# Designing a minibinder for a Tautonia response regulatory domain-containing protein

Target sequence: MDRQLVVIHERRGSWAAQLRGRLHHRPVRWRETRGTEGLLDALGGSPCPILVLDVGPRAAEGLDRLVRASARAPSALILALDPEDRPEVRHLARPAGASMLWSGFAPPPDVAALVDRWIDVARLRASRAGRAALPGYEPDPSDDPLALLGP

Starting binder: SEKFLEKFQKFQEELHKKFREKLEALAKKGNTSGVRPIYKKYREAEHAIIRKALHRLDNPDDDDSDEAVAAVFAAAIEIFIKELDDDDDD

The two are predicted to dock like this:
Amino acid sequence: MDRQLVVIHERRGSWAAQLRGRLHHRPVRWRETRGTEGLLDALGGSPCPILVLDVGPRAAEGLDRLVRASARAPSALILALDPEDRPEVRHLARPAGASMLWSGFAPPPDVAALVDRWIDVARLRASRAGRAALPGYEPDPSDDPLALLGP
Amino acid sequence: SEKFLEKFQKFQEELHKKFREKLEALAKKGNTSGVRPIYKKYREAEHAIIRKALHRLDNPDDDDSDEAVAAVFAAAIEIFIKELDDDDDD
Repeated sequence: MDRQLVVIHERRGSWAAQLRGRLHHRPVRWRETRGTEGLLDALGGSPCPILVLDVGPRAAEGLDRLVRASARAPSALILALDPEDRPEVRHLARPAGASMLWSGFAPPPDVAALVDRWIDVARLRASRAGRAALPGYEPDPSDDPLALLGP
Repeated sequence: SEKFLEKFQKFQEELHKKFREKLEALAKKGNTSGVRPIYKKYREAEHAIIRKALHRLDNPDDDDSDEAVAAVFAAAIEIFIKELDDDDDD
């Protein structure tokens, strides 16, 4: 079964409800997590998962979960959400491993569109897992965790 | 404070710059097998400075001076650079 793993880490189910409904037509395997242990366990279910992570009310704890998630799944595509638009999250989310940070209000249709695109990127990453070490950095930034370090 | 986060940003940018320079050198040699190990070392260095930054954010009353925190950041970068130099013996 070629279902793409999408992990949603949040305190309430609002993002899960939005994304499942908007992406019901895609072959996705959804996992909802609330705690760190569950998050890391869920990420082990695919070499190239997609993670939507709400940083939560305590930035340091949310950023630590992001670091751990990135370490657990180095090829993951990770969207960090910070509706409070906090400076520590703005500075630390990408170094911690986020592929993208969405600060402030994140419109659900736009988040769903991003995840929709990322399903295709993640499938390509999975097919190229042995190529992740290619020199030059250049072939496809969305393809390779190293591309998430540039520009 | 935001001053601390800006210092973190500058150290992270320097670490990233050294990493990119090494990747470009590997690309010129056509060395694909060296990319993943260097990325792992880069992430280890980045995690070290991030964990110190998170500790400082959780413990704002800590008396660690900005200079002491900066020394931890600099040490992580120096370790990474040393590991890059060890790999130049190919």

None of these binders was made or tested, so every structure and outcome is a computed prediction.

## Binder helices 1 and 2 and their connecting loop

What happens when the binder takes the swap L to W at position 54, in helix 2? The candidate ranks lower than the start. Tryptophan adds a bulky ring, but neither design can be placed reliably on the target, so contacts offer no explanation.

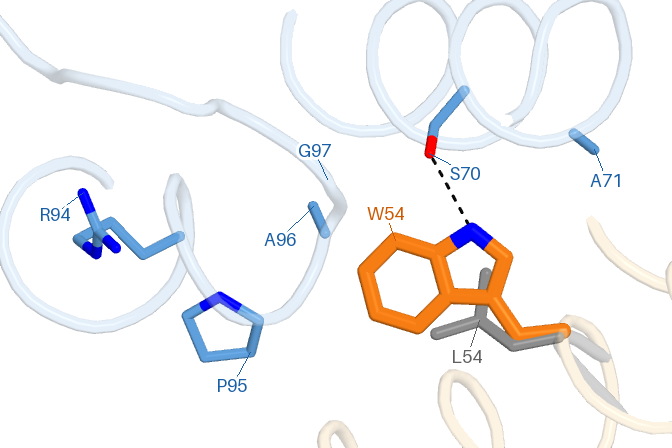
L to W at position 54, with the old binder overlaid on the new pose: old side chain gray, new one orange, and target residues, including S70, P95 and A96, blue. The close-ups each come from a single predicted structure, whose polar contacts are dashed; a bond that most other predictions lack is treated as absent in the text.

How does tryptophan fare in the binder's loop, with N to W at position 31? It also ranks lower. A small polar side chain becomes large and aromatic, and the binder's placement stays uncertain.

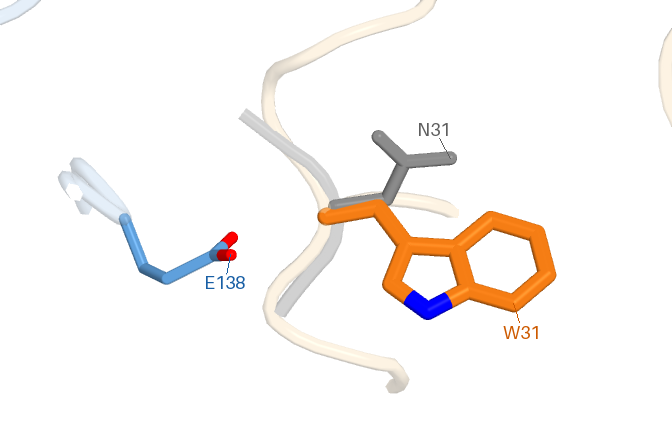
N to W at position 31 with target E138, the old binder overlaid on the new pose.

What about L to E at position 23 together with R to E at position 36? The pair ranks below the start. Helix 1 loses a hydrophobic side chain and helix 2 has a charge reversed, but there is no dependable pose to interpret.

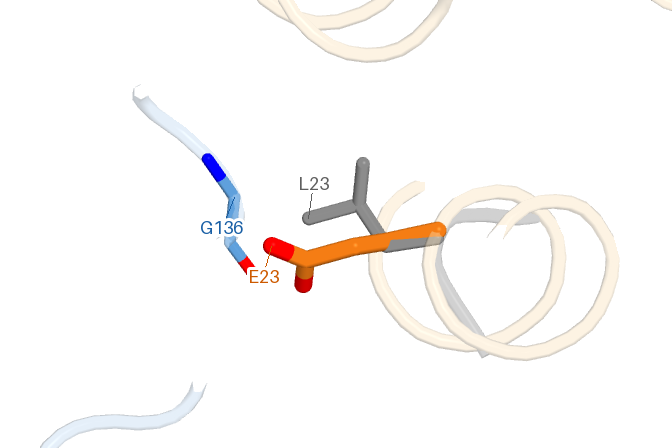
L to E at position 23 with target G136, the old binder overlaid on the new pose.

Where does Y to L at position 39 leave the design? It ranks lower, so the start remains the best design so far. Helix 2 gives up an aromatic ring and its hydroxyl, again without a trustworthy placement.

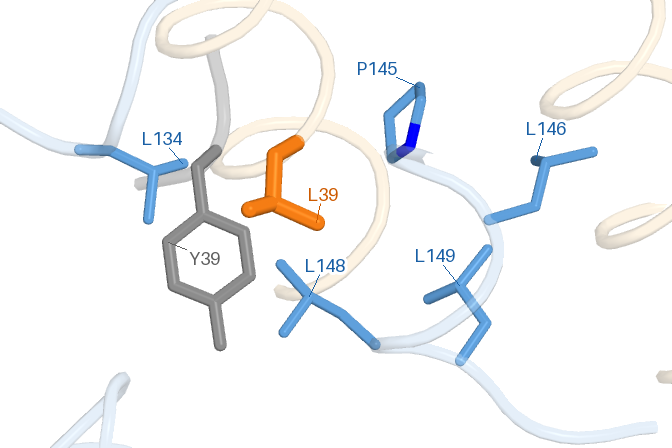
Y to L at position 39, with target L134, P145, L146, L148 and L149.

## Around target E88, H91 and P95

What follows from E to F at position 21, S to A at position 33 and E to Q at position 46? The candidate ranks higher, and all three swaps are carried forward. The binder now has a credible pose, with its Q46, in helix 2, resting against target P95. Binder F21 in helix 1 and A33 in helix 2 make no consistent target contact. A neutral amide may suit the nonpolar proline better than a charge, and alanine may steady the helix, but no swap can be credited alone.

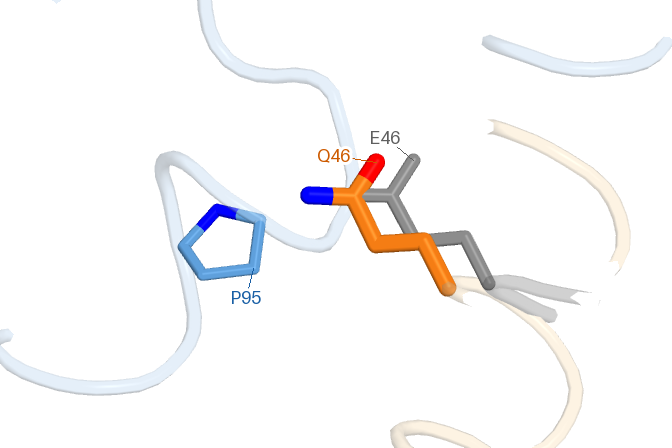
E to Q at position 46, with target P95.

How does L to F at position 57 compare? It ranks lower than the best design so far. Binder L57, in helix 2, lay against target E88, and with phenylalanine the whole pose becomes uncertain. The rigid ring may fit poorly there.

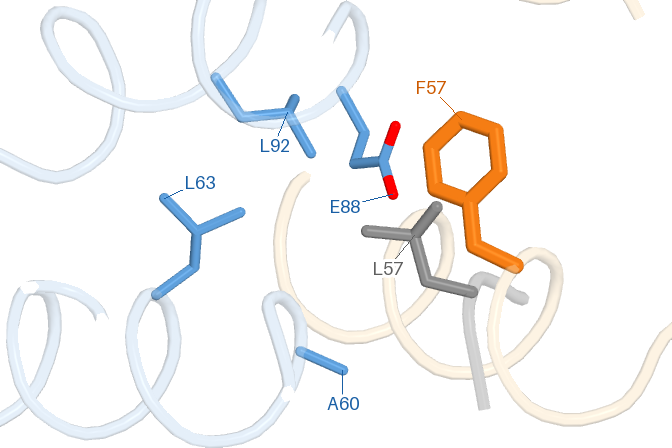
L to F at position 57, with target A60, L63, E88 and L92.

What does Q to D at position 9, in helix 1, do? This candidate ranks far higher and becomes the best design so far. Binder Q9 only grazed target H91, whereas D9 sits against it and forms a hydrogen bond. The pose shifts, and binder L54 meets target L92. The short carboxylate seems well placed to accept a hydrogen bond from histidine, perhaps anchoring the helix.

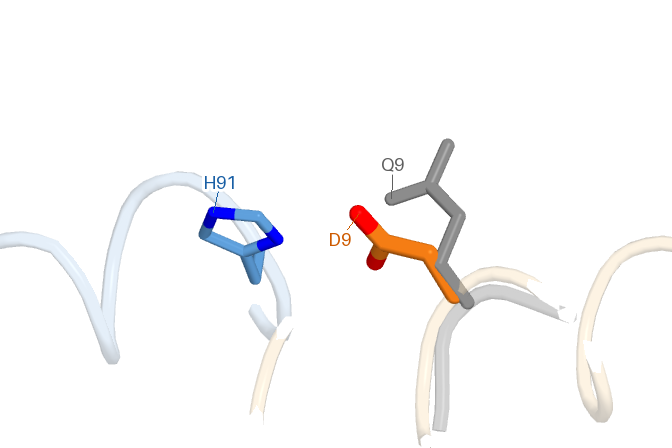
Q to D at position 9, with target H91.

What comes of D to Y at position 9 combined with A to L at position 53? The design ranks far lower and can no longer be placed reliably. Binder D9 had bonded to target H91, while A53, in helix 2, only brushed target L92. Losing the hydrogen bond is a plausible cause, though crowding by the new leucine could contribute.

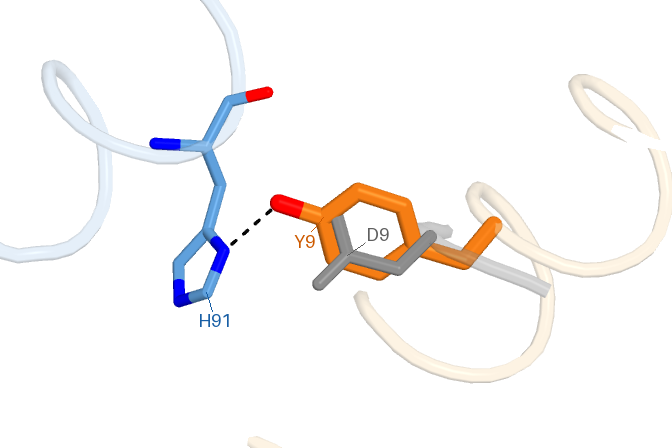
D to Y at position 9, with target H91.

## The target segment from P141 to L149

Where do Y to F at position 39 and L to I at position 57 land together? They rank about level with the best design so far and are not kept. As the pose shifts, binder position 39 loses its faint contact with target L148, while binder I57 sits more snugly against target E88 and L92 than leucine did. The effects may cancel, or both may be small.

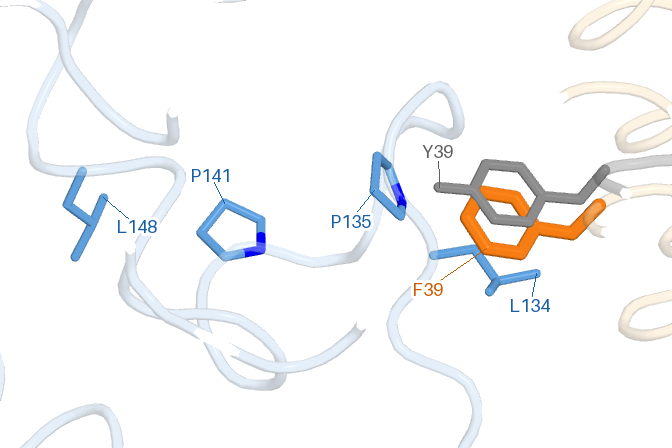
Y to F at position 39, with target L134, P135, P141 and L148.

What is the effect of V to A at position 35, in helix 2? The candidate ranks higher, and the swap is kept. Valine touched target P145, and alanine reaches L146 as well. Binder L23 also meets target L146, while binder R20 and R36 gain hydrogen bonds to the target backbone at L149 and D143, respectively. Binder Q46 loses its hydrogen bond and close contact with target P95. The smaller side chain probably lets the segment around target P145 settle closer.

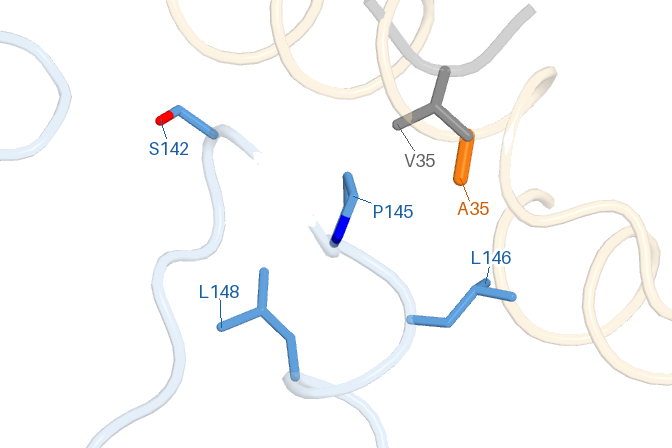
V to A at position 35, with target S142, P145, L146 and L148.

How do R to D at position 20, A to K at position 27 and Q to S at position 46 fare? Together they rank far lower. In helix 1, binder R20 had bonded to target L149 and A27 had touched target L146, but neither replacement holds a contact. Binder S46 skims target P95, as glutamine did. The pose shifts: binder L54 gains target A60, but L23 loses target P145 and L149, and binder E24 loses L149 too. Helix 1 appears to loosen from this hydrophobic patch, though no swap is isolated.

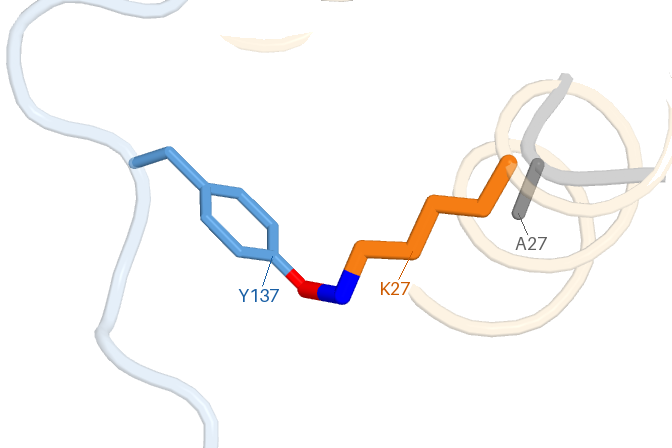
A to K at position 27 with target Y137, the old binder overlaid on the new pose.

What about F to N at position 8, R to F at position 20 and Q to F at position 46? This candidate ranks far lower, with no reliable pose. Binder F8, in helix 1, had covered target L92 and P95, a nonpolar surface that asparagine should suit poorly. Binder F20 cannot reproduce arginine's hydrogen bond to target L149, and F46 adds bulk where glutamine grazed target P95. Any of these could matter.

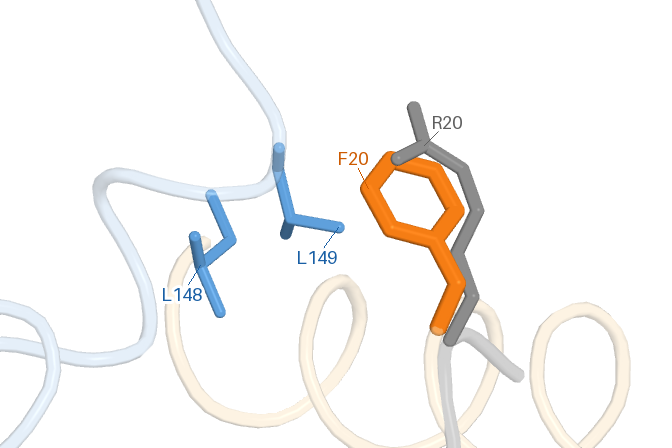
R to F at position 20 with target L148 and L149, the variant overlaid on the earlier pose.

What does Y to E at position 39 do alone? It ranks far lower. By now binder Y39 spans target P141, S142, P145 and L148, and glutamate keeps only L148. Nearby contacts rearrange, and binder R20 loses its bond to target L149. A broad ring likely suits this mostly nonpolar surface better than a charge, consistent with phenylalanine being tolerated earlier.

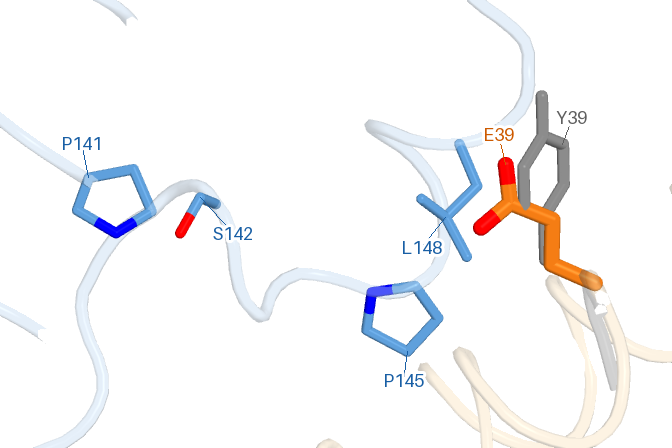
Y to E at position 39, with target P141, S142, P145 and L148.

## Around target L63, V67 and A96

What results from D to E at position 9, Y to L at position 39 and L to I at position 54? The combination ranks far lower. Binder E9 still bonds to target H91 but no longer nestles against it, and L39 keeps target P141 and P145 while losing S142 and L148. Binder I54 retains target L63 but trades D64 and L92 for A60. Binder R36 loses its salt bridge to target D143, and R43 bonds to target S142 instead of S70 and P95. Several modest changes of shape may add up.

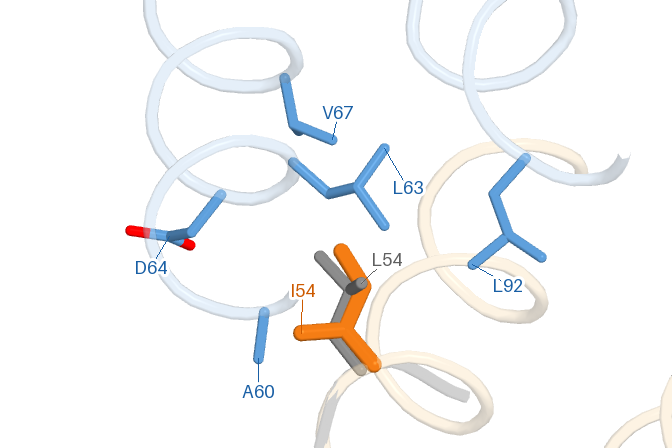
L to I at position 54, with target A60, L63, D64, V67 and L92.

How does the design respond to I to V at position 50 and L to A at position 84? It ranks higher, and both swaps are kept. Binder V50, in helix 2, retains isoleucine's contacts with target P95 and A96 and adds V67. Binder H47 gains target S70 and a hydrogen bond to the A96 backbone, while binder R51 meets target V67 and no longer sits near the like-charged R68. Binder R20 and R43 lose their bonds to the target backbone at L149 and A96. Valine may let helix 2 seat better, but position 84, in helix 3, could contribute despite having no consistent target contact before or after.

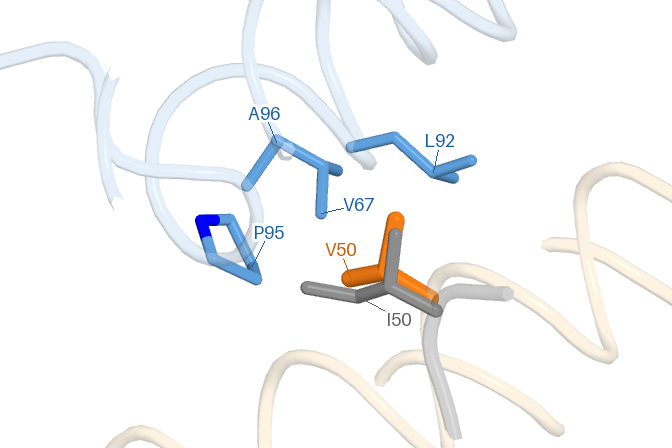
I to V at position 50, with target V67, L92, P95 and A96.

## The whole interface

That last candidate is the best overall, ranking far higher than the start, with a confidently predicted interface. It carries D9, F21, A33, A35, Q46, V50 and A84.

Final binder: SEKFLEKFDKFQEELHKKFRFKLEALAKKGNTAGARPIYKKYREAQHAIVRKALHRLDNPDDDDSDEAVAAVFAAAIEIFIKEADDDDDD

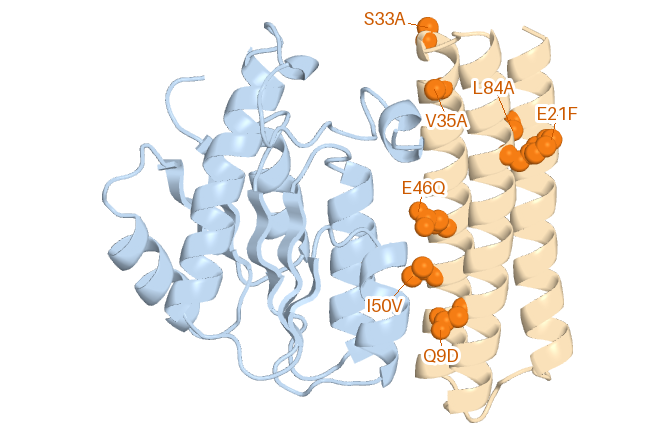
The final complex, with the target pale blue, the binder pale orange and side chains that differ from the start as orange spheres.

Along the target helix containing H91, the predictions favor a short hydrogen-bond acceptor at binder position 9, where aspartate gave the clearest single gain. Beside it, hydrophobic binder L5 and F8 cover the surface from target P87 to P95. Around target L63, V67 and A96, they favor modest aliphatic side chains, binder V50 and L54, with binder R43 and H47 supplying hydrogen bonds.

At target P141 to L149, the predictions favor a small residue at binder position 35 and an aromatic ring at 39. Hydrophobic binder L23 covers the target's leucines, while long, basic R20 and R36 reach the backbone of target L148 and the charge of D143, respectively.

The predictions argue against glutamate at binder position 39 and phenylalanine at 57. Less certainly, since these swaps came in groups, they also disfavor replacing binder F8, D9 or R20.